Designing an Antibody Fv Against a DUF1488 Family Protein from Dongia

The target is a DUF1488 family protein from the bacterium Dongia, and the binder is an antibody Fv with one heavy and one light chain. Everything here is computed, structures and outcomes alike: verdicts come from predicted interface scores, not from measured affinities. Residues are numbered sequentially along each chain.

Target: MLRFLNETPVYNFDLERLRFVGFDRDRHVVCRVTKDAILACTDANDAPASELLKIFERNRRLFEDIASIEHAAGSREEVYIERFHVEHPWFRNVQTRVAVNA

Starting design: VH: EVQLVESGGGVVQPGRSLRLSCAASEFTVSSYAMHWVRQAPGKGLEWVALIQSSGSYTYYADSVKGRFTISRDNSKNTLYLQMNSLRAEDTAVYYCARFGTDDPRDSHPGEVWGQGTTVTVSS VL: EIVMTQSPAFMSATPGDKVNISCKASQDVKYLLNWYQQKPGEAAIFIIQEFGELAPGISPRFSGSGYGTDFTLTINNIESEDAAYYFCLQQKTPVRTFGGGTKVEIK

Predicted structure:
């Protein structure tokens, strides 16, 4: 599982992707989330970066869990999170299980 | 080869308008965020404007906000900078640029700048 | 806008020297700071990317360090070909800002 610091993620305005960093021991794992993946957490069709950051923070555990799963599957230094990850029932069930146990 | 070529610079009086063009070769302008950067004589670089690949948002430096508009024409593969209400302090070489990326999913990760076009605003 | 302050504005170096250029941000930019080199009559090229990582094809004599507001570009064993202007750029905000630049001359 990746270890995450409680730091504000960074929005890349050129690529229209949010970036946050996880750690595999001492190695940085760059996690990139598409705008579409963030918007999948809401009913909005578009949002400015400030709103995208708020949506990410409200759903941070989901994105961190997806990142850990994708990293474990590929052992990669970079992880991509797209709309289909957020919409996939597997990741929704993980989020539900975590919320129930909290 | 991947290139950016600026044109449309010239000498104009304060208060006038100019439109700069930036033609791209060997890559599609609408697939990338595109930028304008300027350099006044004897000064450093100043970032001017950004248009995102999606076209959803544009961003401007405070020094040009409300006067300059970045846009593109996808059918001509060309980026534009419309400069209105020009001032003496807008005198500079203007570069268009595609900034580099370290994202491995980007098929053209390298940074590309044009040769620049000179705008001189003087009375 | 975030103000980027570079120092020194000018420096002279002798071949073989180690040179440090400082860039200070008015607000926390985390790791989102790049360094550019501009030789006279040429477009700028980027040399150091985020996390202080060396850009592809750039001499390992160049290195970057820092996080948050204080950043340093280091040139080890400086050579005559390194004479240039050096600029930092923050990319934390959509409105990017360059530092004022540092001119490096080689004696």
């Amino acid at each position: 599982m990746l270890r995450f610091l409680n730091e504000t993620p960074v929005y890349n305005f050129d690529l229209e992707r949010l970036r946050f960093v996880g750690f595999d021991r001492d190695r940085h794992v760059v996690c990139r989330v598409t705008k579409d993946a963030i918007l999948a957490c809401t009913d909005a069709n578009d949002a400015p970066a400030s709103e995208l950051l708020k949506i990410f923070e409200r759903n941070r555990r989901l994105f961190e869990d997806i990142a850990s799963i994708e990293h474990a599957a590929g052992s990669r230094e970079e992880v991509y999170i797209e709309r289909f990850h957020v919409e996939h029932p597997w990741f929704r069930n993980v989020q539900t299980r975590v919320a129930v146990n909290a | 080869e991947v290139q950016l070529v600026e044109s449309g610079g010239g000498v104009v009086q304060p208060g006038r308008s100019l439109r700069l063009s930036c033609a791209a070769s060997e890559f599609t302008v609408s697939s990338y965020a595109m930028h304008w950067v300027r350099q006044a004589p004897g000064k450093g670089l100043e970032w001017v404007a950004l248009i995102q690949s999606s076209g959803s948002y544009t961003y401007y430096a405070d020094s040009v906000k409300g006067r300059f508009t970045i846009s593109r024409d996808n059918s001509k593969n060309t980026l534009y900078l419309q400069m209105n209400s020009l001032r003496a302090e807008d005198t500079a070489v203007y570069y268009c640029a595609r900034f580099g990326t370290d994202d491995p999913r980007d098929s053209h990760p390298g940074e590309v700048w044009g040769q620049g076009t000179t705008v001189t605003v003087s009375s | 806008e975030i103000v980027m302050t570079q120092s020194p504005a000018f420096m002279s170096a002798t071949p073989g020297d180690k040179v440090n250029i400082s860039c200070k941000a008015s607000q926390d930019v985390k790791y989102l700071l790049n360094w550019y080199q501009q030789k006279p009559g040429e477009a700028a090229i980027f040399i150091i990317q985020e996390f202080g990582e060396l850009a592809p094809g750039i001499s390992p004599r160049f290195s970057g360090s820092g996080y948050g507001t204080d950043f340093t570009l280091t040139i080890n064993n400086i050579e005559s070909e390194d004479a240039a202007y050096y600029f930092c750029l923050q990319q934390k905000t959509p409105v990017r800002t360059f530092g004022g630049g540092t001119k490096v001359e080689i004696k």

In the starting model, the heavy chain makes most of the contacts. In CDR-H1, H35 hydrogen-bonds to target D14. In CDR-H2, Q52, S54, S56 and Y57 line up along target F13, E16, D46, A47 and P48. In CDR-H3, D102 and D103 form salt bridges with target arginines (R32 for both, R17 for D103 as well), and R105 pairs with E82. The light chain covers the neighboring side: L32 packs on V10, E50 pairs with R19, P94 packs on F13 and R96 pairs with D14. The target thus offers a charged surface with a few apolar spots. Each step below mutates the best design so far, called the parent.

What happens with H to M at position 35 of the heavy chain, in CDR-H1?

Result: the modelled interface deteriorates, and the parent stays. In the parent, H35 hydrogen-bonds to target D14. The variant has no reliable pose, so its new contacts can't be described. Methionine is largely apolar, probably a poor partner for an acidic residue.

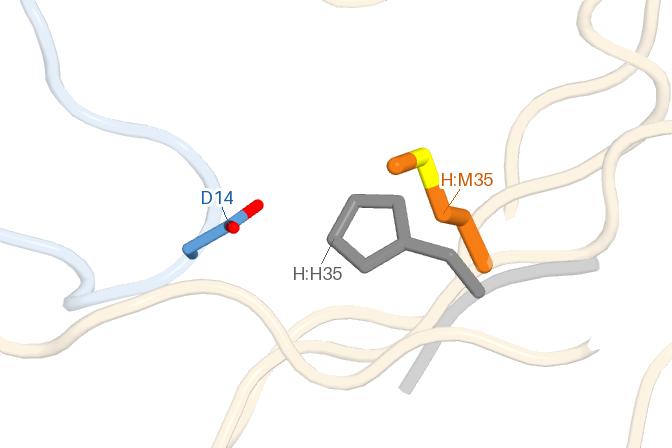
Heavy H35M beside target D14, with the variant laid onto the earlier pose; old side chain gray, new one orange, target blue. Dashes in these pictures mark polar contacts in a single prediction; the text counts only contacts that most of the models share.

What does one extra carbon do in CDR-H3, with D to E at position 103 of the heavy chain?

Result: the variant ranks better and becomes the parent. D103 bridges to target R17 and R32, hydrogen-bonds to Y80 and sits close to the like-charged E78. E103 keeps the R32 salt bridge and the packing on L15 and R32, while the R17, Y80 and E78 contacts drop away. Less repulsion from E78 may help.

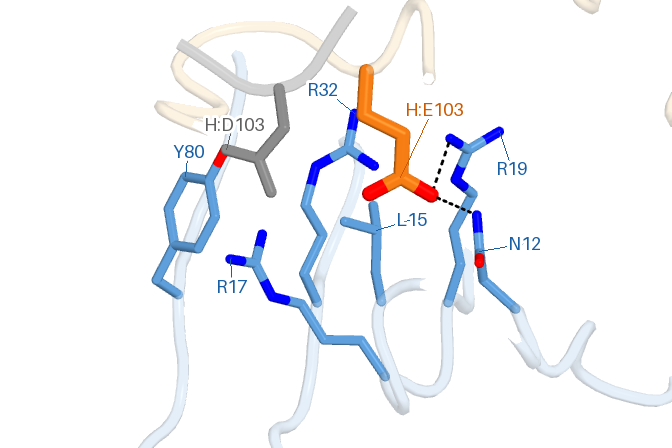
Heavy D103E among target residues L15, R17, R32 and Y80.

Next, three mutations together: T to Y at position 101 and D to Y at position 106 in CDR-H3, plus P to A at position 94 in light CDR-L3. How do they fare?

Result: the set is predicted to bind more tightly and is carried forward. Y106 now packs on target R17 and Y80, where D106 had no steady contact. Y101 loses the packing on L15 that T101 had, and A94 still packs on F13. Elsewhere, heavy L50 gains packing on F13. The added aromatic surface at 106 may contribute, but the three effects can't be separated.

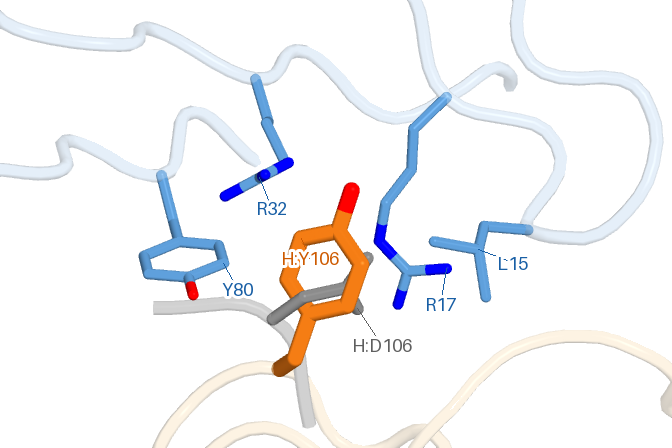
Heavy D106Y near target L15, R17, R32 and Y80, with the old binder laid onto the new pose.

Is there room for A to V at position 33 in CDR-H1, together with G to N at position 100 in CDR-H3?

Result: predicted binding is weaker, and the parent is kept. V33 packs on target D14 and E16, just as A33 does. G100 only grazes D14 and L15, and N100 holds nothing steadily. Meanwhile heavy L50 and Y59 both lose their packing on F13, which may account for the drop, though neither mutation can be singled out.

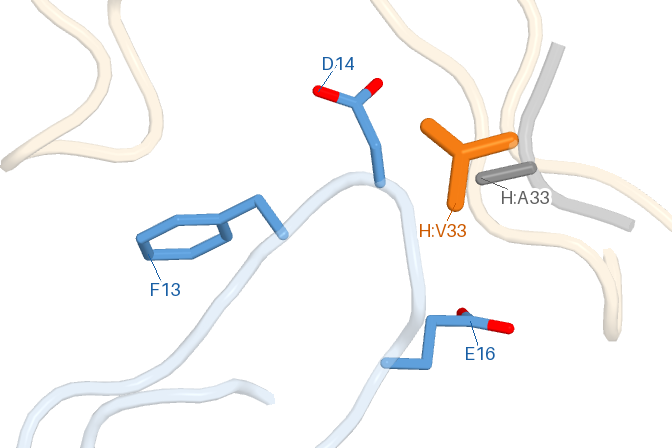
Heavy A33V near target F13, D14 and E16.

Can lysine serve in both third loops, with F to K at position 99 of the heavy chain and A to K at position 94 of the light chain?

Result: the pair is predicted to be badly damaging, and the parent stays. F99 packs on target D14 and A94 on F13; the variant has no reliable pose to compare. A charged lysine is probably a poor replacement for alanine against apolar F13, but the share of each mutation is unknown.

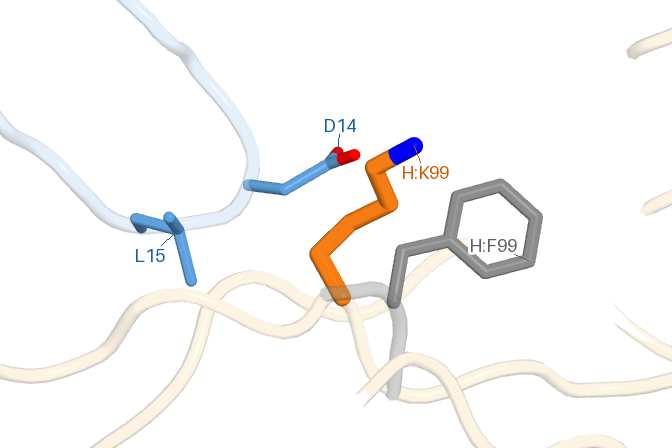
Heavy F99K near target D14 and L15, with the variant laid onto the earlier pose.

What follows from Y to M at position 59, at the edge of heavy CDR-H2, along with E to Q at position 50 in light CDR-L2?

Result: this ranks far worse, and the parent is unchanged. Heavy Y59 packs on target F13, while light E50 packs on R19 and forms a salt bridge with it. Again no dependable pose emerges. Glutamine has no charge with which to keep that salt bridge, a likely part of the loss, but the methionine came with it.

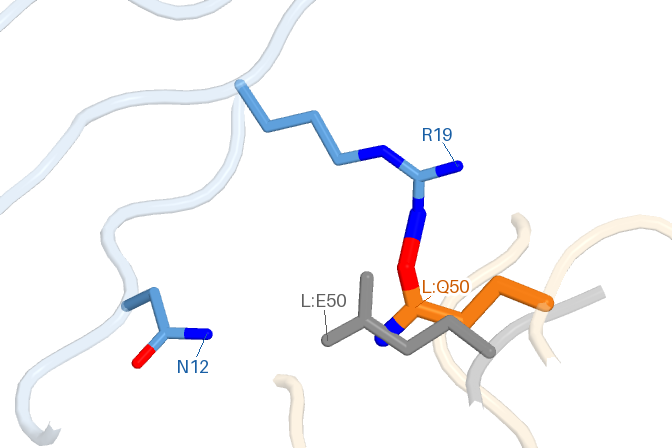
Light E50Q near target N12 and R19.

How does L to T at position 50 of the heavy chain, in CDR-H2, compare with the parent?

Result: the modelled interface gets worse, so leucine remains. L50 packs on target F13, and T50 makes no steady contact. Heavy D102 picks up a salt bridge with R17 and a hydrogen bond to Y80, yet the design still falls. The smaller, more polar threonine probably gives up useful apolar contact.

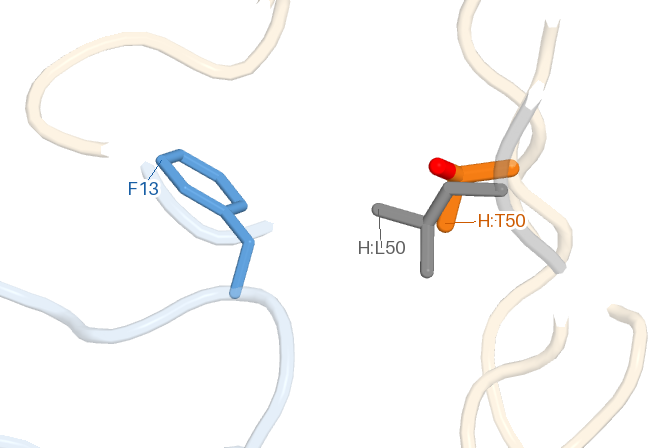
Heavy L50T beside target F13.

Two more CDR-H2 mutations arrive together: Q to E at position 52 and S to N at position 56 of the heavy chain. Does the added charge suit this surface?

Result: the double variant is predicted to be advantageous and becomes the parent. Q52 only brushes target Y11, F13, E16 and K35, whereas E52 forms a salt bridge with K35, despite sitting near the like-charged E16 and D46. N56 keeps the hydrogen bond to D46 that S56 had. The new salt bridge is a plausible reason, although the two mutations were not tested apart.

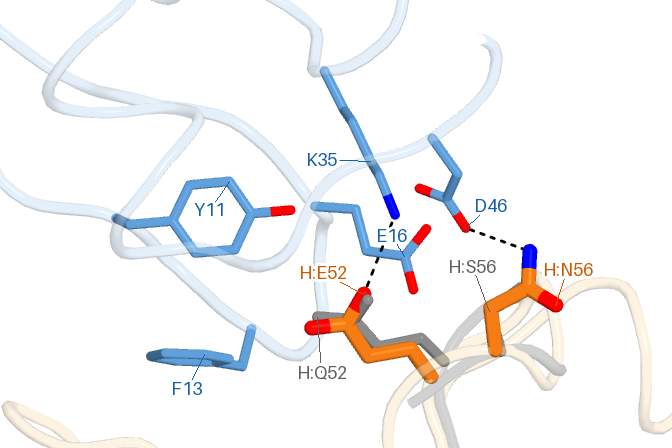
Heavy Q52E and S56N among target Y11, F13, E16, K35 and D46.

What if F to S at position 99 in heavy CDR-H3 is joined by L to K at position 32 in light CDR-L1?

Result: predicted binding is much weaker, and neither mutation is kept. F99 packs on target D14 and L32 on V10. The variant lacks a trustworthy pose. Lysine's charge is probably unwelcome against apolar V10, but the loss of the phenylalanine could matter as much.

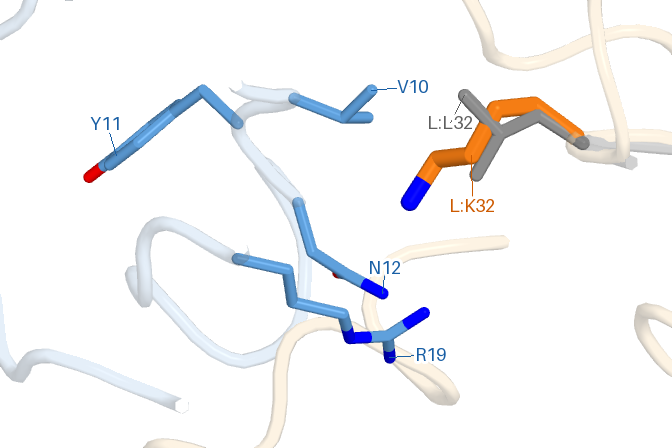
Light L32K near target V10, Y11, N12 and R19, with the variant laid onto the earlier pose.

Now a gentler change at the same light-chain position: L to V at position 32, with Q to T at position 91 in CDR-L3. Does it matter?

Result: the variant ranks better and is carried forward. V32 still packs on target V10. Q91 barely meets D14, and T91 barely meets Y11. Nearby, light E50 gains packing on R19 and F51 gains packing on V30, which may help, but the contacts explain this only in part.

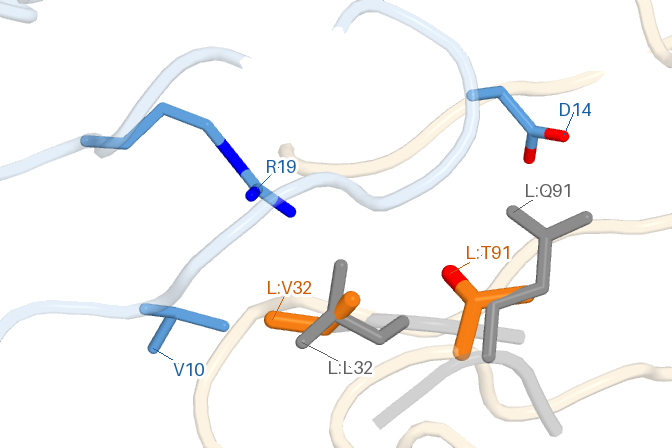
Light L32V and Q91T near target V10, D14 and R19.

Three heavy-chain mutations come next: S to W at position 53 and N to S at position 56 in CDR-H2, and E to G at position 103 in CDR-H3. What do they do?

Result: the modelled interface deteriorates sharply, and the parent stands. W53 keeps the backbone hydrogen bond to target E16 and packs on it, but loses the second hydrogen bond that S53 makes. S56 holds D46 as N56 does. E103 packs on L15, R17, R32 and Y80 and bridges to R17; G103 merely skims R32, E78 and Y80. Losing that acidic side chain is a likely contributor, though not an isolated one.

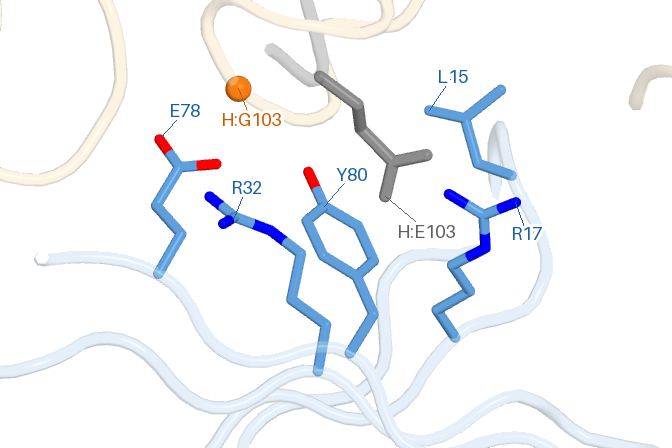
Heavy E103G near target L15, R17, R32, E78 and Y80.

Would larger light-chain residues fill the interface better, with V to L at position 32 and A to Y at position 94?

Result: this is predicted to bind far more weakly, and the parent remains. Yet L32 still packs on target V10, Y94 still packs on F13, and light F51 even gains packing on H28. The contacts don't explain the fall. Tyrosine's bulk may fit poorly, but that is only a guess.

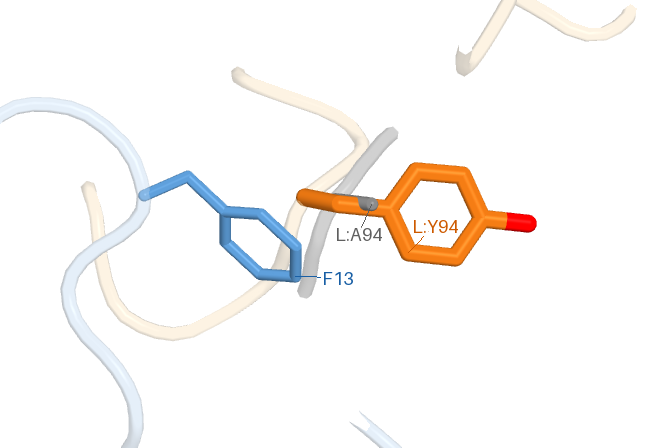
Light A94Y beside target F13.

What does trimming F to A at position 51 in light CDR-L2 do?

Result: predicted binding is stronger, and alanine is carried forward. F51 packs on target V30, and A51 touches nothing steadily. Heavy Y59 also loses its packing on F13, and heavy E103 now lies close to like-charged E78. The listed contacts point the other way, so the gain stays unexplained.

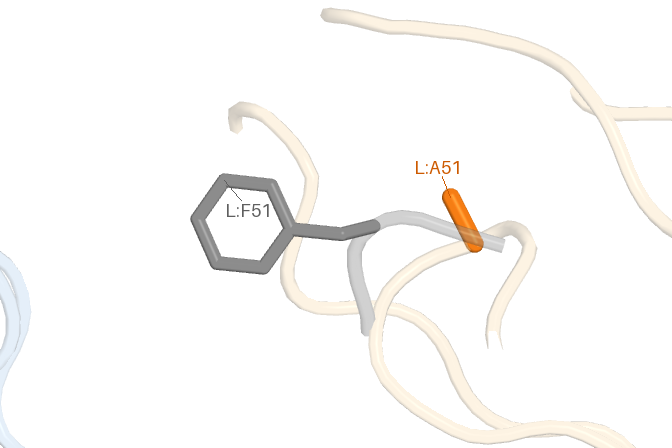
Light F51A, with the old binder laid onto the new pose; no target residue is close enough to be drawn.

Is the arginine in light CDR-L3 needed, or will R to A at position 96 do?

Result: the variant ranks worse, and arginine stays. R96 forms a salt bridge with target D14, and A96 makes no steady contact. Light E50 gains a hydrogen bond to N12, but heavy L50 loses its packing on F13. The missing charge pair is the likeliest cause.

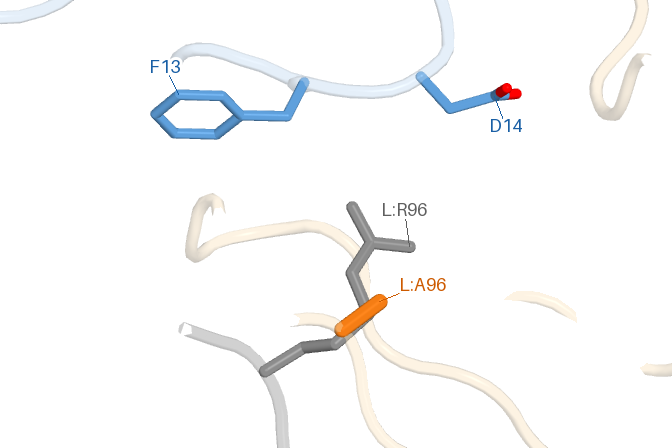
Light R96A near target F13 and D14.

Can an aromatic replace the acid in CDR-H2, with E to Y at position 52 of the heavy chain?

Result: the mutation is predicted to be severely damaging, and the parent is kept. Y52 gains packing on target F13 and P48 and a hydrogen bond to the backbone of A49, and it escapes the like charges of E16 and D46. But it gives up the salt bridge with K35, which seems to be worth more here.

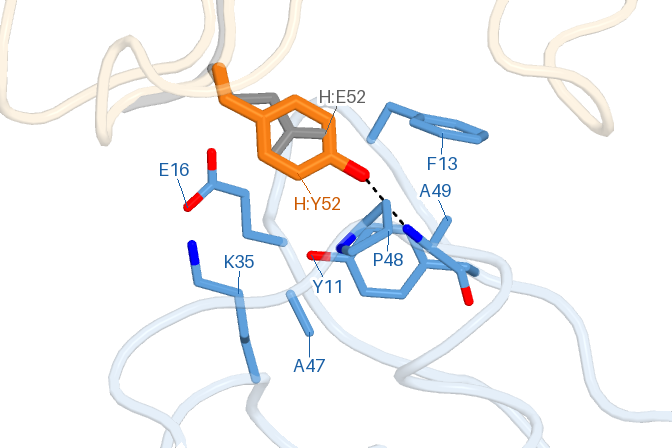
Heavy E52Y among target Y11, F13, E16, K35, A47, P48 and A49.

How do S to N at position 53 in CDR-H2 and Y to K at position 106 in CDR-H3, both in the heavy chain, perform as a pair?

Result: the pair is predicted to weaken binding, and the parent holds. N53 hydrogen-bonds to target E16 and packs on it, but lacks the backbone hydrogen bond of S53. Y106 packs on R17 and Y80 and hydrogen-bonds to the backbone of R32; K106 holds nothing steadily. A positive lysine near two arginines is probably unfavorable, though S53N may share the blame.

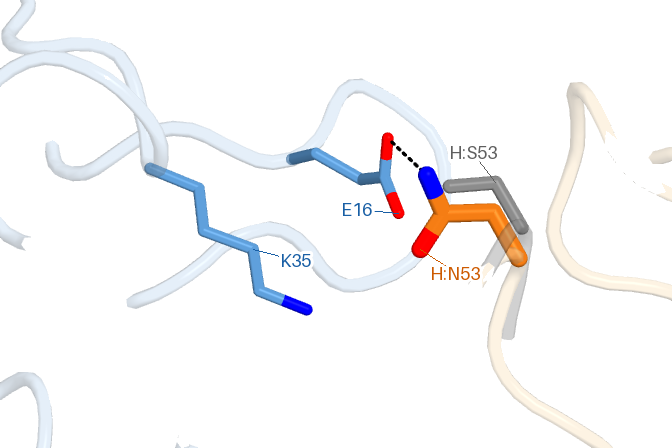
Heavy S53N near target E16 and K35.

The best design is therefore the one that took in light F51A. Relative to the start it carries heavy Q52E, S56N, T101Y, D103E and D106Y, and light L32V, F51A, Q91T and P94A. It ranks far better than the starting design, and its predicted interface is confident.

Final design: VH: EVQLVESGGGVVQPGRSLRLSCAASEFTVSSYAMHWVRQAPGKGLEWVALIESSGNYTYYADSVKGRFTISRDNSKNTLYLQMNSLRAEDTAVYYCARFGYDEPRYSHPGEVWGQGTTVTVSS VL: EIVMTQSPAFMSATPGDKVNISCKASQDVKYVLNWYQQKPGEAAIFIIQEAGELAPGISPRFSGSGYGTDFTLTINNIESEDAAYYFCLQTKTAVRTFGGGTKVEIK

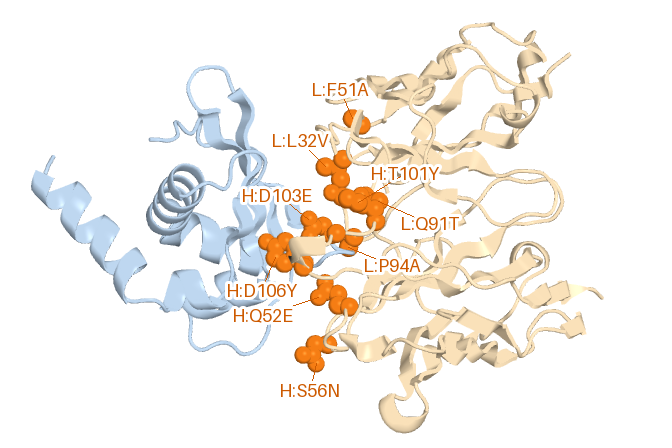
The whole final complex, target pale blue and binder pale orange, with side chains that differ from the start as orange spheres.

What does this target want from a binder? The predictions favor matching its charges. Heavy position 52 wants an acid for K35, heavy 103 an acid near R17 and R32 (glutamate over aspartate), and light 96 an arginine for D14. Light 50 probably wants its glutamate for R19, though the glutamine was tested only alongside another mutation. Heavy H35 is worth keeping for D14.

Around F13 and V10 they favor apolar side chains: leucine at heavy 50, valine at light 32 and small alanine at light 94, the last two judged only from combined mutations. Phenylalanine at heavy 99 and tyrosine at heavy 106 also look valuable, with the same caution. Serine or asparagine at heavy 56 can hold D46, and alanine at light 51 beats phenylalanine for reasons the contacts don't show.

What to avoid is lysine against the apolar spots or near the arginines, loss of the acids that face K35 and the arginines, and the assumption that more contact means a better prediction.